The target is a DUF2922 domain-containing protein from Ruoffia.

Target sequence: MFYLQTKTRRGTMNKEFLSASLKLTAINPVTEKKTTVTLNDLTQDAPVEDVEAVRNALQSVIEEPIATVEAVHTFAFA

Starting binder sequence: SFAKKWALNKARRARSVMLSMPRIPALALKAMAEYVGMQEPEFRPIFDEVLKKLGGKNPLTKEDVEKAIDEMEERIEALN

Co-folded model of the target and the binder:
Amino acid sequence: MFYLQTKTRRGTMNKEFLSASLKLTAINPVTEKKTTVTLNDLTQDAPVEDVEAVRNALQSVIEEPIATVEAVHTFAFA
Amino acid sequence: SFAKKWALNKARRARSVMLSMPRIPALALKAMAEYVGMQEPEFRPIFDEVLKKLGGKNPLTKEDVEKAIDEMEERIEALN
Repeated sequence: MFYLQTKTRRGTMNKEFLSASLKLTAINPVTEKKTTVTLNDLTQDAPVEDVEAVRNALQSVIEEPIATVEAVHTFAFA
Repeated sequence: SFAKKWALNKARRARSVMLSMPRIPALALKAMAEYVGMQEPEFRPIFDEVLKKLGGKNPLTKEDVEKAIDEMEERIEALN
């Protein structure tokens, strides 16, 4: 019997999900002025249905039509 | 004033969104604060201060978000 700590994984890098955010861009159809709202704390695997529901719900707050919805994922290699 | 009434309407709409999307109540609050603060910068200090009180709490409950919206509305109403 040996209690061994001869193997460590400190030299092996892993890709680790850190965060995701949702970026919604609305465009004023007259002035073409862009308004971008960023919503943090998105889950990595947010379903498209949930993203669509968020966009549709936020359209009732944001007066300008929302033209694009983007997800931004951040990963760390450690 | 017109700016105040407009901002209060957006807070009311954010409350409605929060109630319709119970899994992500903080998103409605954050979206309203960012949108209104961009359109009417005089309200941004209010939003920043209220959001700062919530910034360390995780997870945010529906009650936490409702109280934050209530405080934002109250402080918008009181602004000179």

All structures and binding outcomes described here are computed predictions, not measurements.

## Design 1: positions 13, 17 and 31

Changing the binder's arginine 13 to phenylalanine, valine 17 to leucine and alanine 31 to phenylalanine is predicted to be deleterious. In the starting binder, Arg13 and Val17 of helix 1 rest on the target's Val61 and Ala57, while Ala31 of helix 2 grazes target Val37, Leu39 and Leu58. The variant cannot be placed reliably. Hydrophobic groups suit this surface in principle, so their bulk may be the difficulty. The starting sequence remains the baseline.

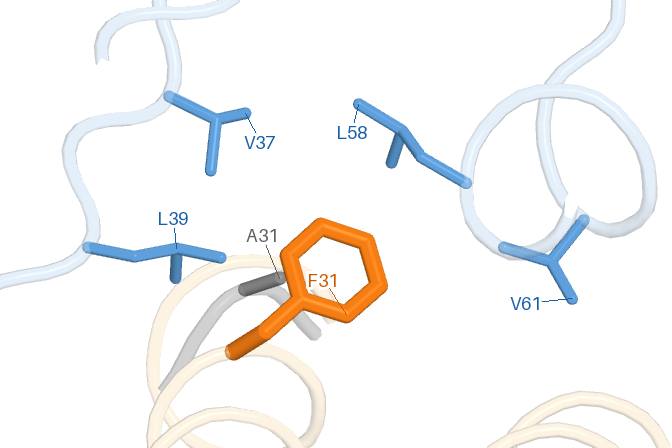
Alanine 31 to phenylalanine, with the old side chain gray, the new one orange, and target Val37, Leu39, Leu58 and Val61 blue. In every panel, a dashed line is a polar contact in that particular model; the text follows the consensus of the predictions, so the two can differ.

## Design 2: position 30

With lysine 30 changed to histidine, the modelled interface improves. Lys30, on binder helix 2, forms a salt bridge with target Asp41, whereas His30 only brushes target Leu39. The ion pair appears dispensable, as solvent-exposed ones often are, but the contacts do not explain the gain. This design becomes the baseline.

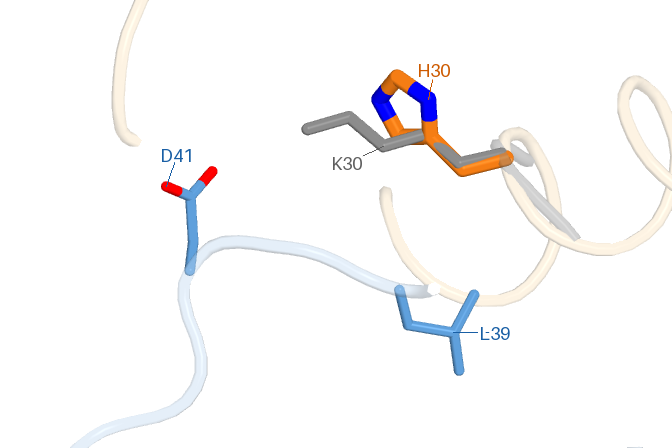
Lysine 30 to histidine, beside target Leu39 and Asp41.

## Design 3: positions 27, 31 and 38

Leucine 27 to arginine, alanine 31 to arginine and methionine 38 to leucine are together predicted to be strongly deleterious. All three lie on binder helix 2, where Leu27 meets target Leu39 and Val54, Ala31 meets Leu58, and Met38 meets Thr36. No dependable binding mode emerges for the variant, which is dropped. Two long, charged side chains would probably be costly to bury against these aliphatic residues.

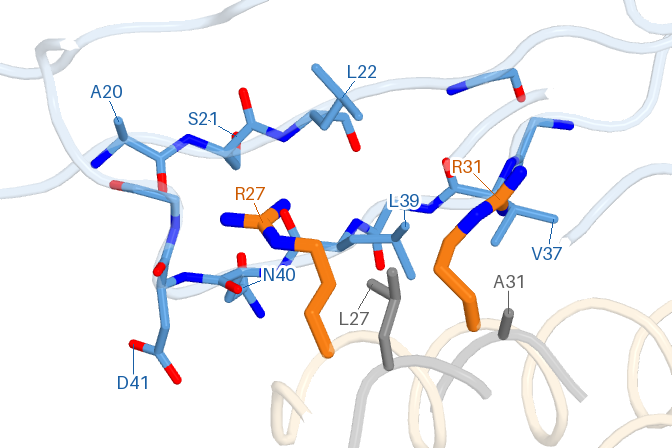
Alanine 31 and leucine 27 to arginine, overlaid on the earlier pose near target Leu22, Val37, Leu39 and Leu42.

## Design 4: positions 10 and 13

When lysine 10 changes to tyrosine and arginine 13 to asparagine, the modelled interface deteriorates sharply. In the baseline, Lys10 forms a salt bridge with target Glu63, and Arg13 lies across target Ser60 and Val61, hydrogen bonding to the Ser60 backbone. The variant's placement is uncertain. Asparagine is short and a poor helix former, so it may unsettle helix 1, although the tyrosine could also contribute. Neither is kept.

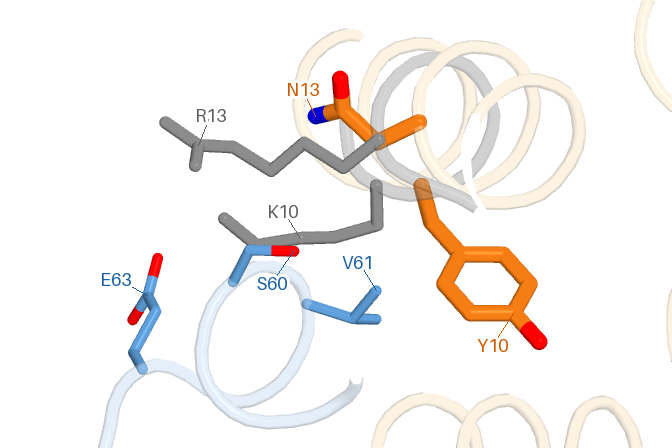
Arginine 13 to asparagine and lysine 10 to tyrosine, overlaid on the earlier pose with target Ser60, Val61 and Glu63.

## Design 5: positions 14 and 17

Alanine 14 to phenylalanine with valine 17 to alanine is predicted to be strongly beneficial. Where binder Ala14 scarcely reaches target Val61, Phe14 covers Ala57, Leu58 and Val61. One helical turn away, Ala17 only skims target Ala57 and Ser60, giving up the valine's firmer contact with Ala57.

Elsewhere, binder Trp6 and Lys10 release target Glu63, Lys10 settles against Val61 and hydrogen bonds to its backbone, and binder Pro25 meets target Asp50. Redistributing bulk along helix 1 may let the binder seat differently, but neither substitution can be credited alone. Both enter the baseline.

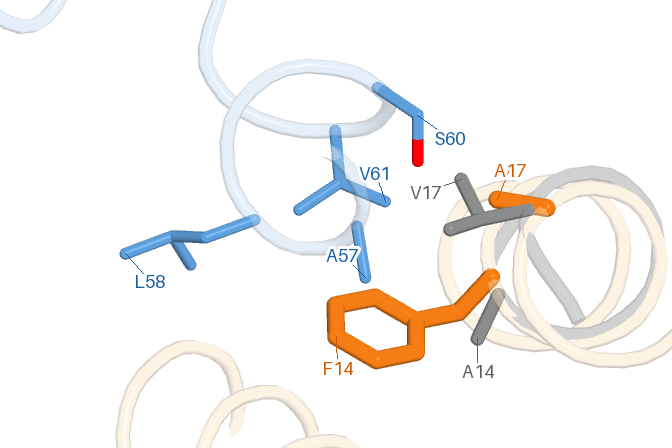
Alanine 14 to phenylalanine and valine 17 to alanine, with the old binder overlaid on the new pose beside target Ala57, Leu58, Ser60 and Val61.

## Design 6: positions 10, 13 and 27

Here lysine 10 changes to histidine, arginine 13 to valine and leucine 27 to valine, and the modelled interface deteriorates greatly. His10 and Val13 still touch target Val61, but both hydrogen bonds to the target backbone disappear. Val27 keeps target Leu39, Leu42 and Val54 while losing Leu22 and Asp41. Binder Met21 and Ala28 also lose contacts, though Ala31 gains one with target Leu58. Valine may be too short for the hydrophobic patch around position 27, but its effect is not isolated. The baseline stands.

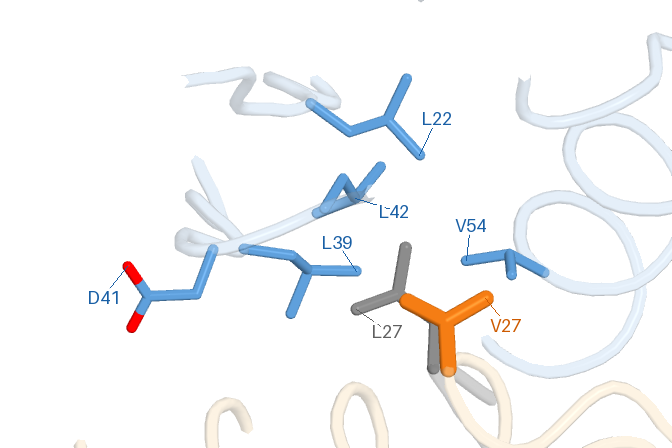
Leucine 27 to valine, among target Leu22, Leu39, Asp41, Leu42 and Val54.

## Design 7: positions 13 and 25

Pairing arginine 13 to asparagine with proline 25 to tyrosine is predicted to be highly deleterious. The baseline's Arg13 engages target Ser60 and Val61, and its loop residue Pro25 sits against target Asp50 and Ala53. The variant has no trustworthy docked arrangement and is discarded. Asparagine 13 again accompanies a large loss, although exchanging a compact, rigid proline for tyrosine could equally disturb the loop.

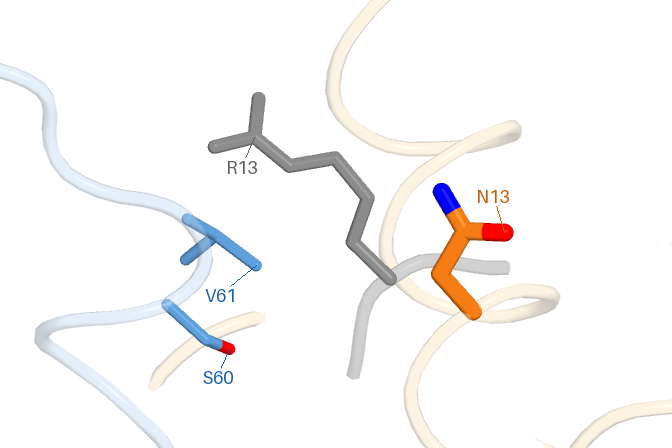
Arginine 13 to asparagine, overlaid on the earlier pose next to target Ser60 and Val61.

## Design 8: positions 23 and 31

On changing arginine 23 to asparagine and alanine 31 to asparagine, the modelled interface deteriorates severely. Binder Arg23 normally reaches from the loop to form a salt bridge with target Asp50, and Ala31 rests on target Leu39. The new contacts cannot be assigned with confidence. Plausibly, the pair removes a useful charge at one site and presses a polar amide against a leucine at the other. The baseline is unchanged.

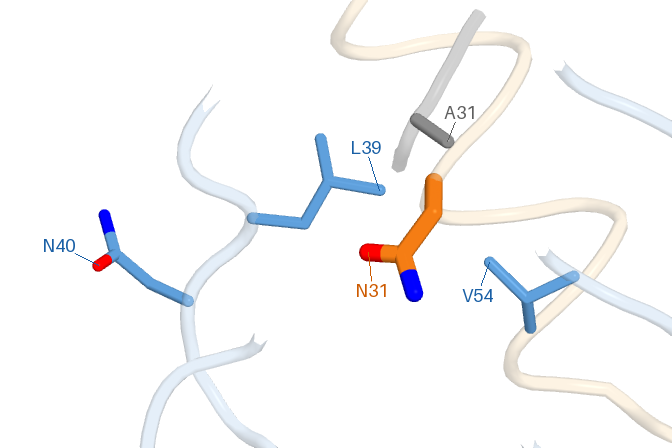
Alanine 31 to asparagine, with target Leu39, Asn40 and Val54.

## Design 9: positions 10, 23 and 62

The combination of lysine 10 to alanine, arginine 23 to lysine and lysine 62 to arginine is predicted to be neutral. Ala10 stays against target Val61 without the backbone hydrogen bond, and Lys23 preserves the salt bridge to target Asp50. Binder Met21 loses target Ala57, and position 62, on helix 4, has no lasting target contact in either form. Either positive side chain seems to serve at position 23. None of the three is adopted.

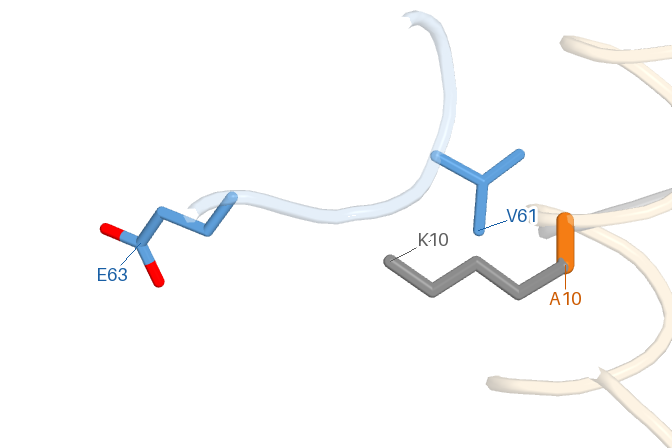
Lysine 10 to alanine, near target Val61 and Glu63.

## Design 10: positions 10 and 28

Lysine 10 to glutamate together with alanine 28 to lysine is predicted to be strongly deleterious. In the baseline these residues contact target Val61 and Val54, respectively; the variant finds no well-defined position. Glutamate might be repelled by target Glu63, and lysine puts length and charge where a methyl group meets a valine. Either could account for the loss, and both are set aside.

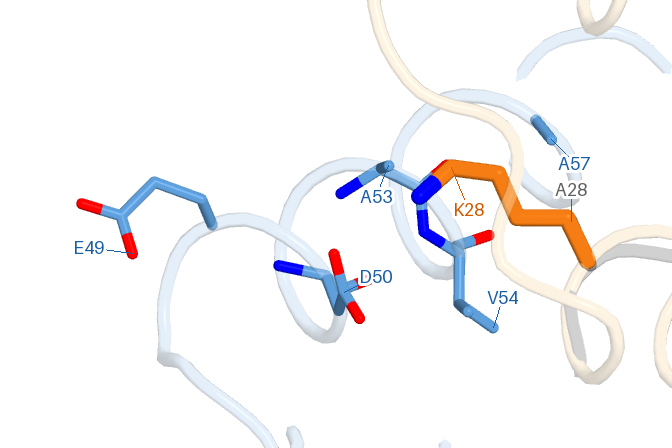
Alanine 28 to lysine, overlaid on the earlier pose with target Glu49, Asp50, Ala53, Val54 and Ala57.

## Design 11: positions 14, 27 and 35

After changing phenylalanine 14 to leucine, leucine 27 to arginine and tyrosine 35 to valine, the modelled interface deteriorates sharply. Binder Phe14 lies on the target helix, Leu27 sits among target Leu22, Leu39, Leu42 and Val54, and Tyr35 spans from target Val37 on the strand to Leu58, Val61 and Ile62. The variant's geometry is unreliable. Charge at 27 and a missing ring at 35 are likely to suit this nonpolar surface poorly, though the effects cannot be separated. The baseline is retained.

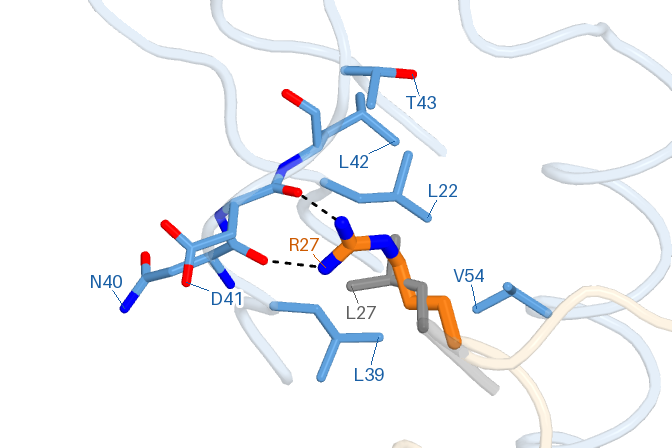
Leucine 27 to arginine, with target residues including Leu22, Leu39, Asp41, Leu42 and Val54.

## Design 12: positions 13 and 30

Arginine 13 to valine with histidine 30 to asparagine leaves the modelled interface about as good as before. Val13 lies against target Ser60 and Val61 without arginine's hydrogen bond, and Asn30, like the histidine, only grazes target Leu39. Nonpolar contact appears sufficient at position 13, which shifts suspicion in design 6 toward His10 or Val27. Neither substitution is carried forward.

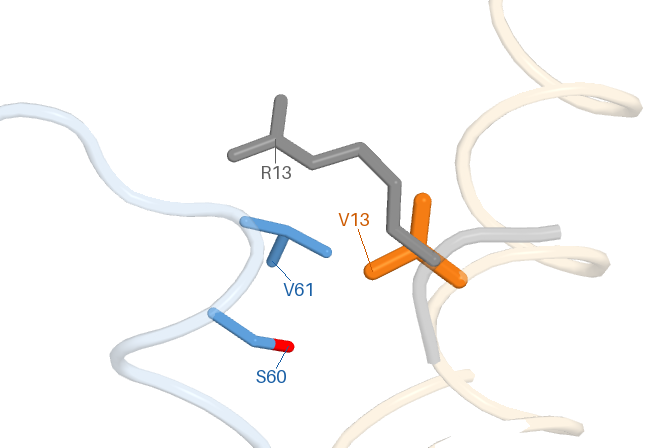
Arginine 13 to valine, beside target Ser60 and Val61.

## Design 13: positions 14, 42 and 77

Changing phenylalanine 14 to alanine, glutamate 42 to lysine and glutamate 77 to lysine is predicted to be beneficial. Ala14 gives up the ring's broad contact and merely brushes target Ser60 and Val61. Binder Arg13 trades its hydrogen bond for packing against Ser60, Leu27 loses target Leu22, and Ala28 loses target Val54. Positions 42 and 77, on helices 3 and 4, make no persistent target contact before or after.

These contacts do not explain the gain. Added positive charge may complement the target's acidic residues at a distance, but no design tests this alone. Phe14 is evidently dispensable here, suggesting that Ala17 may have mattered in design 5. All three substitutions pass into the baseline.

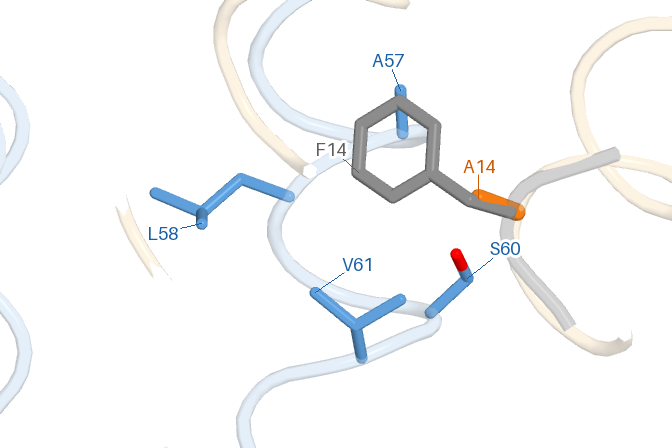
Phenylalanine 14 to alanine, with target Ala57, Leu58, Ser60 and Val61.

## Design 14: positions 13 and 27

With arginine 13 changed to alanine and leucine 27 to valine, the modelled interface deteriorates. Ala13 hardly reaches target Ser60, and Val27 holds target Leu42 and Val54 but loses Leu39. In the binder loop, Arg23 no longer packs against target Asp50, nor Pro25 against Val54. This second loss involving Val27 suggests that leucine's reach matters, although Ala13 may share responsibility. The baseline stays.

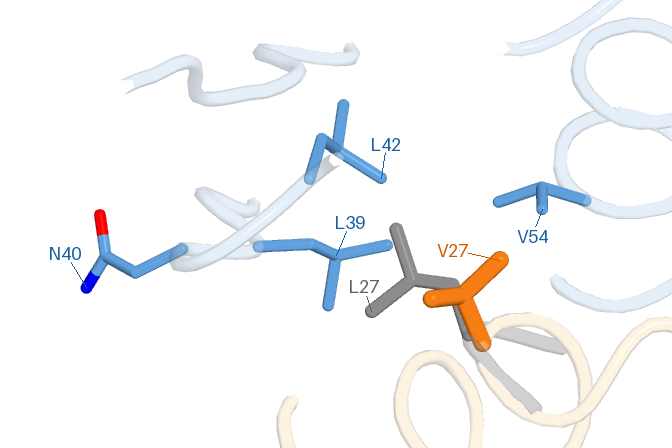
Leucine 27 to valine, near target Leu39, Asn40, Leu42 and Val54.

## Design 15: position 10

Lysine 10 to alanine, made alone, is predicted to be neutral. As in design 9, the alanine keeps contact with target Val61 and forfeits the hydrogen bond to its backbone. That bond seems to add little, perhaps because water can satisfy the same carbonyl. The baseline keeps Lys10.

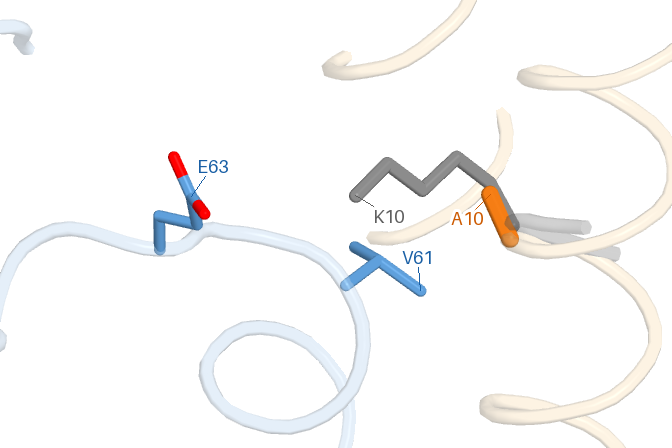
Lysine 10 to alanine, with target Val61 and Glu63.

## Design 16: positions 30 and 43

Histidine 30 to lysine plus phenylalanine 43 to tyrosine is predicted to be neutral. Lys30 lightly touches target Leu39 and Asp41 without restoring the original salt bridge, and position 43, on binder helix 3, forms no stable target contact. Histidine's earlier advantage may therefore depend on the surrounding sequence, or be offset here by Tyr43. The baseline is unchanged.

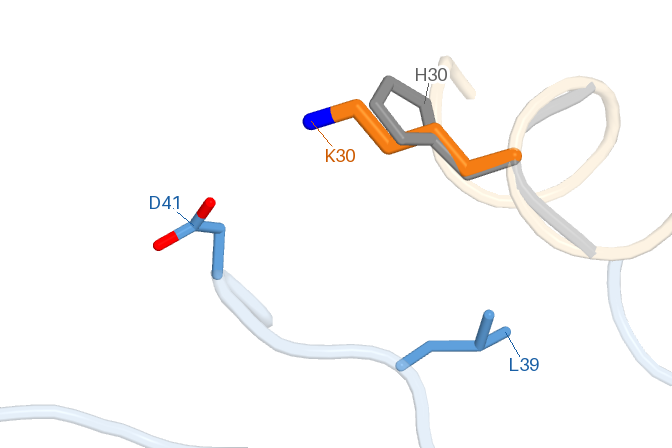
Histidine 30 to lysine, beside target Leu39 and Asp41.

## What the predictions favor

Design 13 is the best overall, with a confidently modelled interface predicted to be far better than that of the starting binder. Its net substitutions are valine 17 to alanine, lysine 30 to histidine, and glutamates 42 and 77 to lysine.

Final binder sequence: SFAKKWALNKARRARSAMLSMPRIPALALHAMAEYVGMQEPKFRPIFDEVLKKLGGKNPLTKEDVEKAIDEMEERIKALN

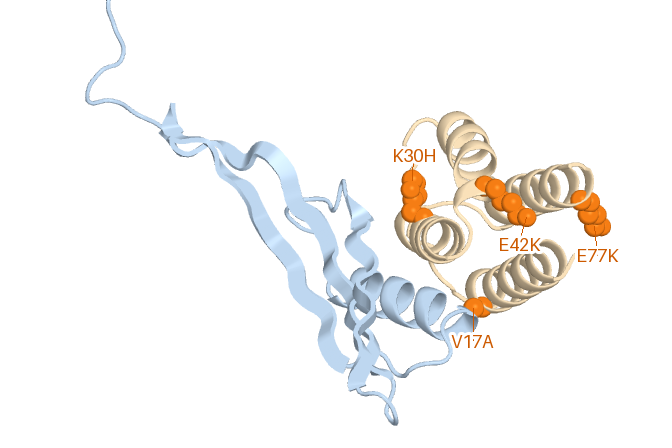
The final complex, with the target pale blue, the binder pale orange, and side chains that differ from the start as orange spheres.

The predictions favor a largely nonpolar face on binder helix 2, set against the target's strand and helix. Leucine at 27 reaches target Leu39, Leu42 and Val54, a small alanine at 31 fits against Leu39, and tyrosine at 35 spans Val37, Leu58, Val61 and Ile62. Binder Glu34 and Met38 add contact with target Val37. In the binder loop, Met21 and Pro25 cover the target helix around Ala53, while arginine or lysine at 23 pairs with target Asp50.

Helix 1 appears more tolerant: the best design has alanine at 14 and 17, and the hydrogen bonds from 10 and 13 seem optional. The predictions disfavor arginine or valine at 27, lysine at 28, bulky or polar residues at 31, and asparagine at 13 or 23, although each of these is seen only alongside other substitutions.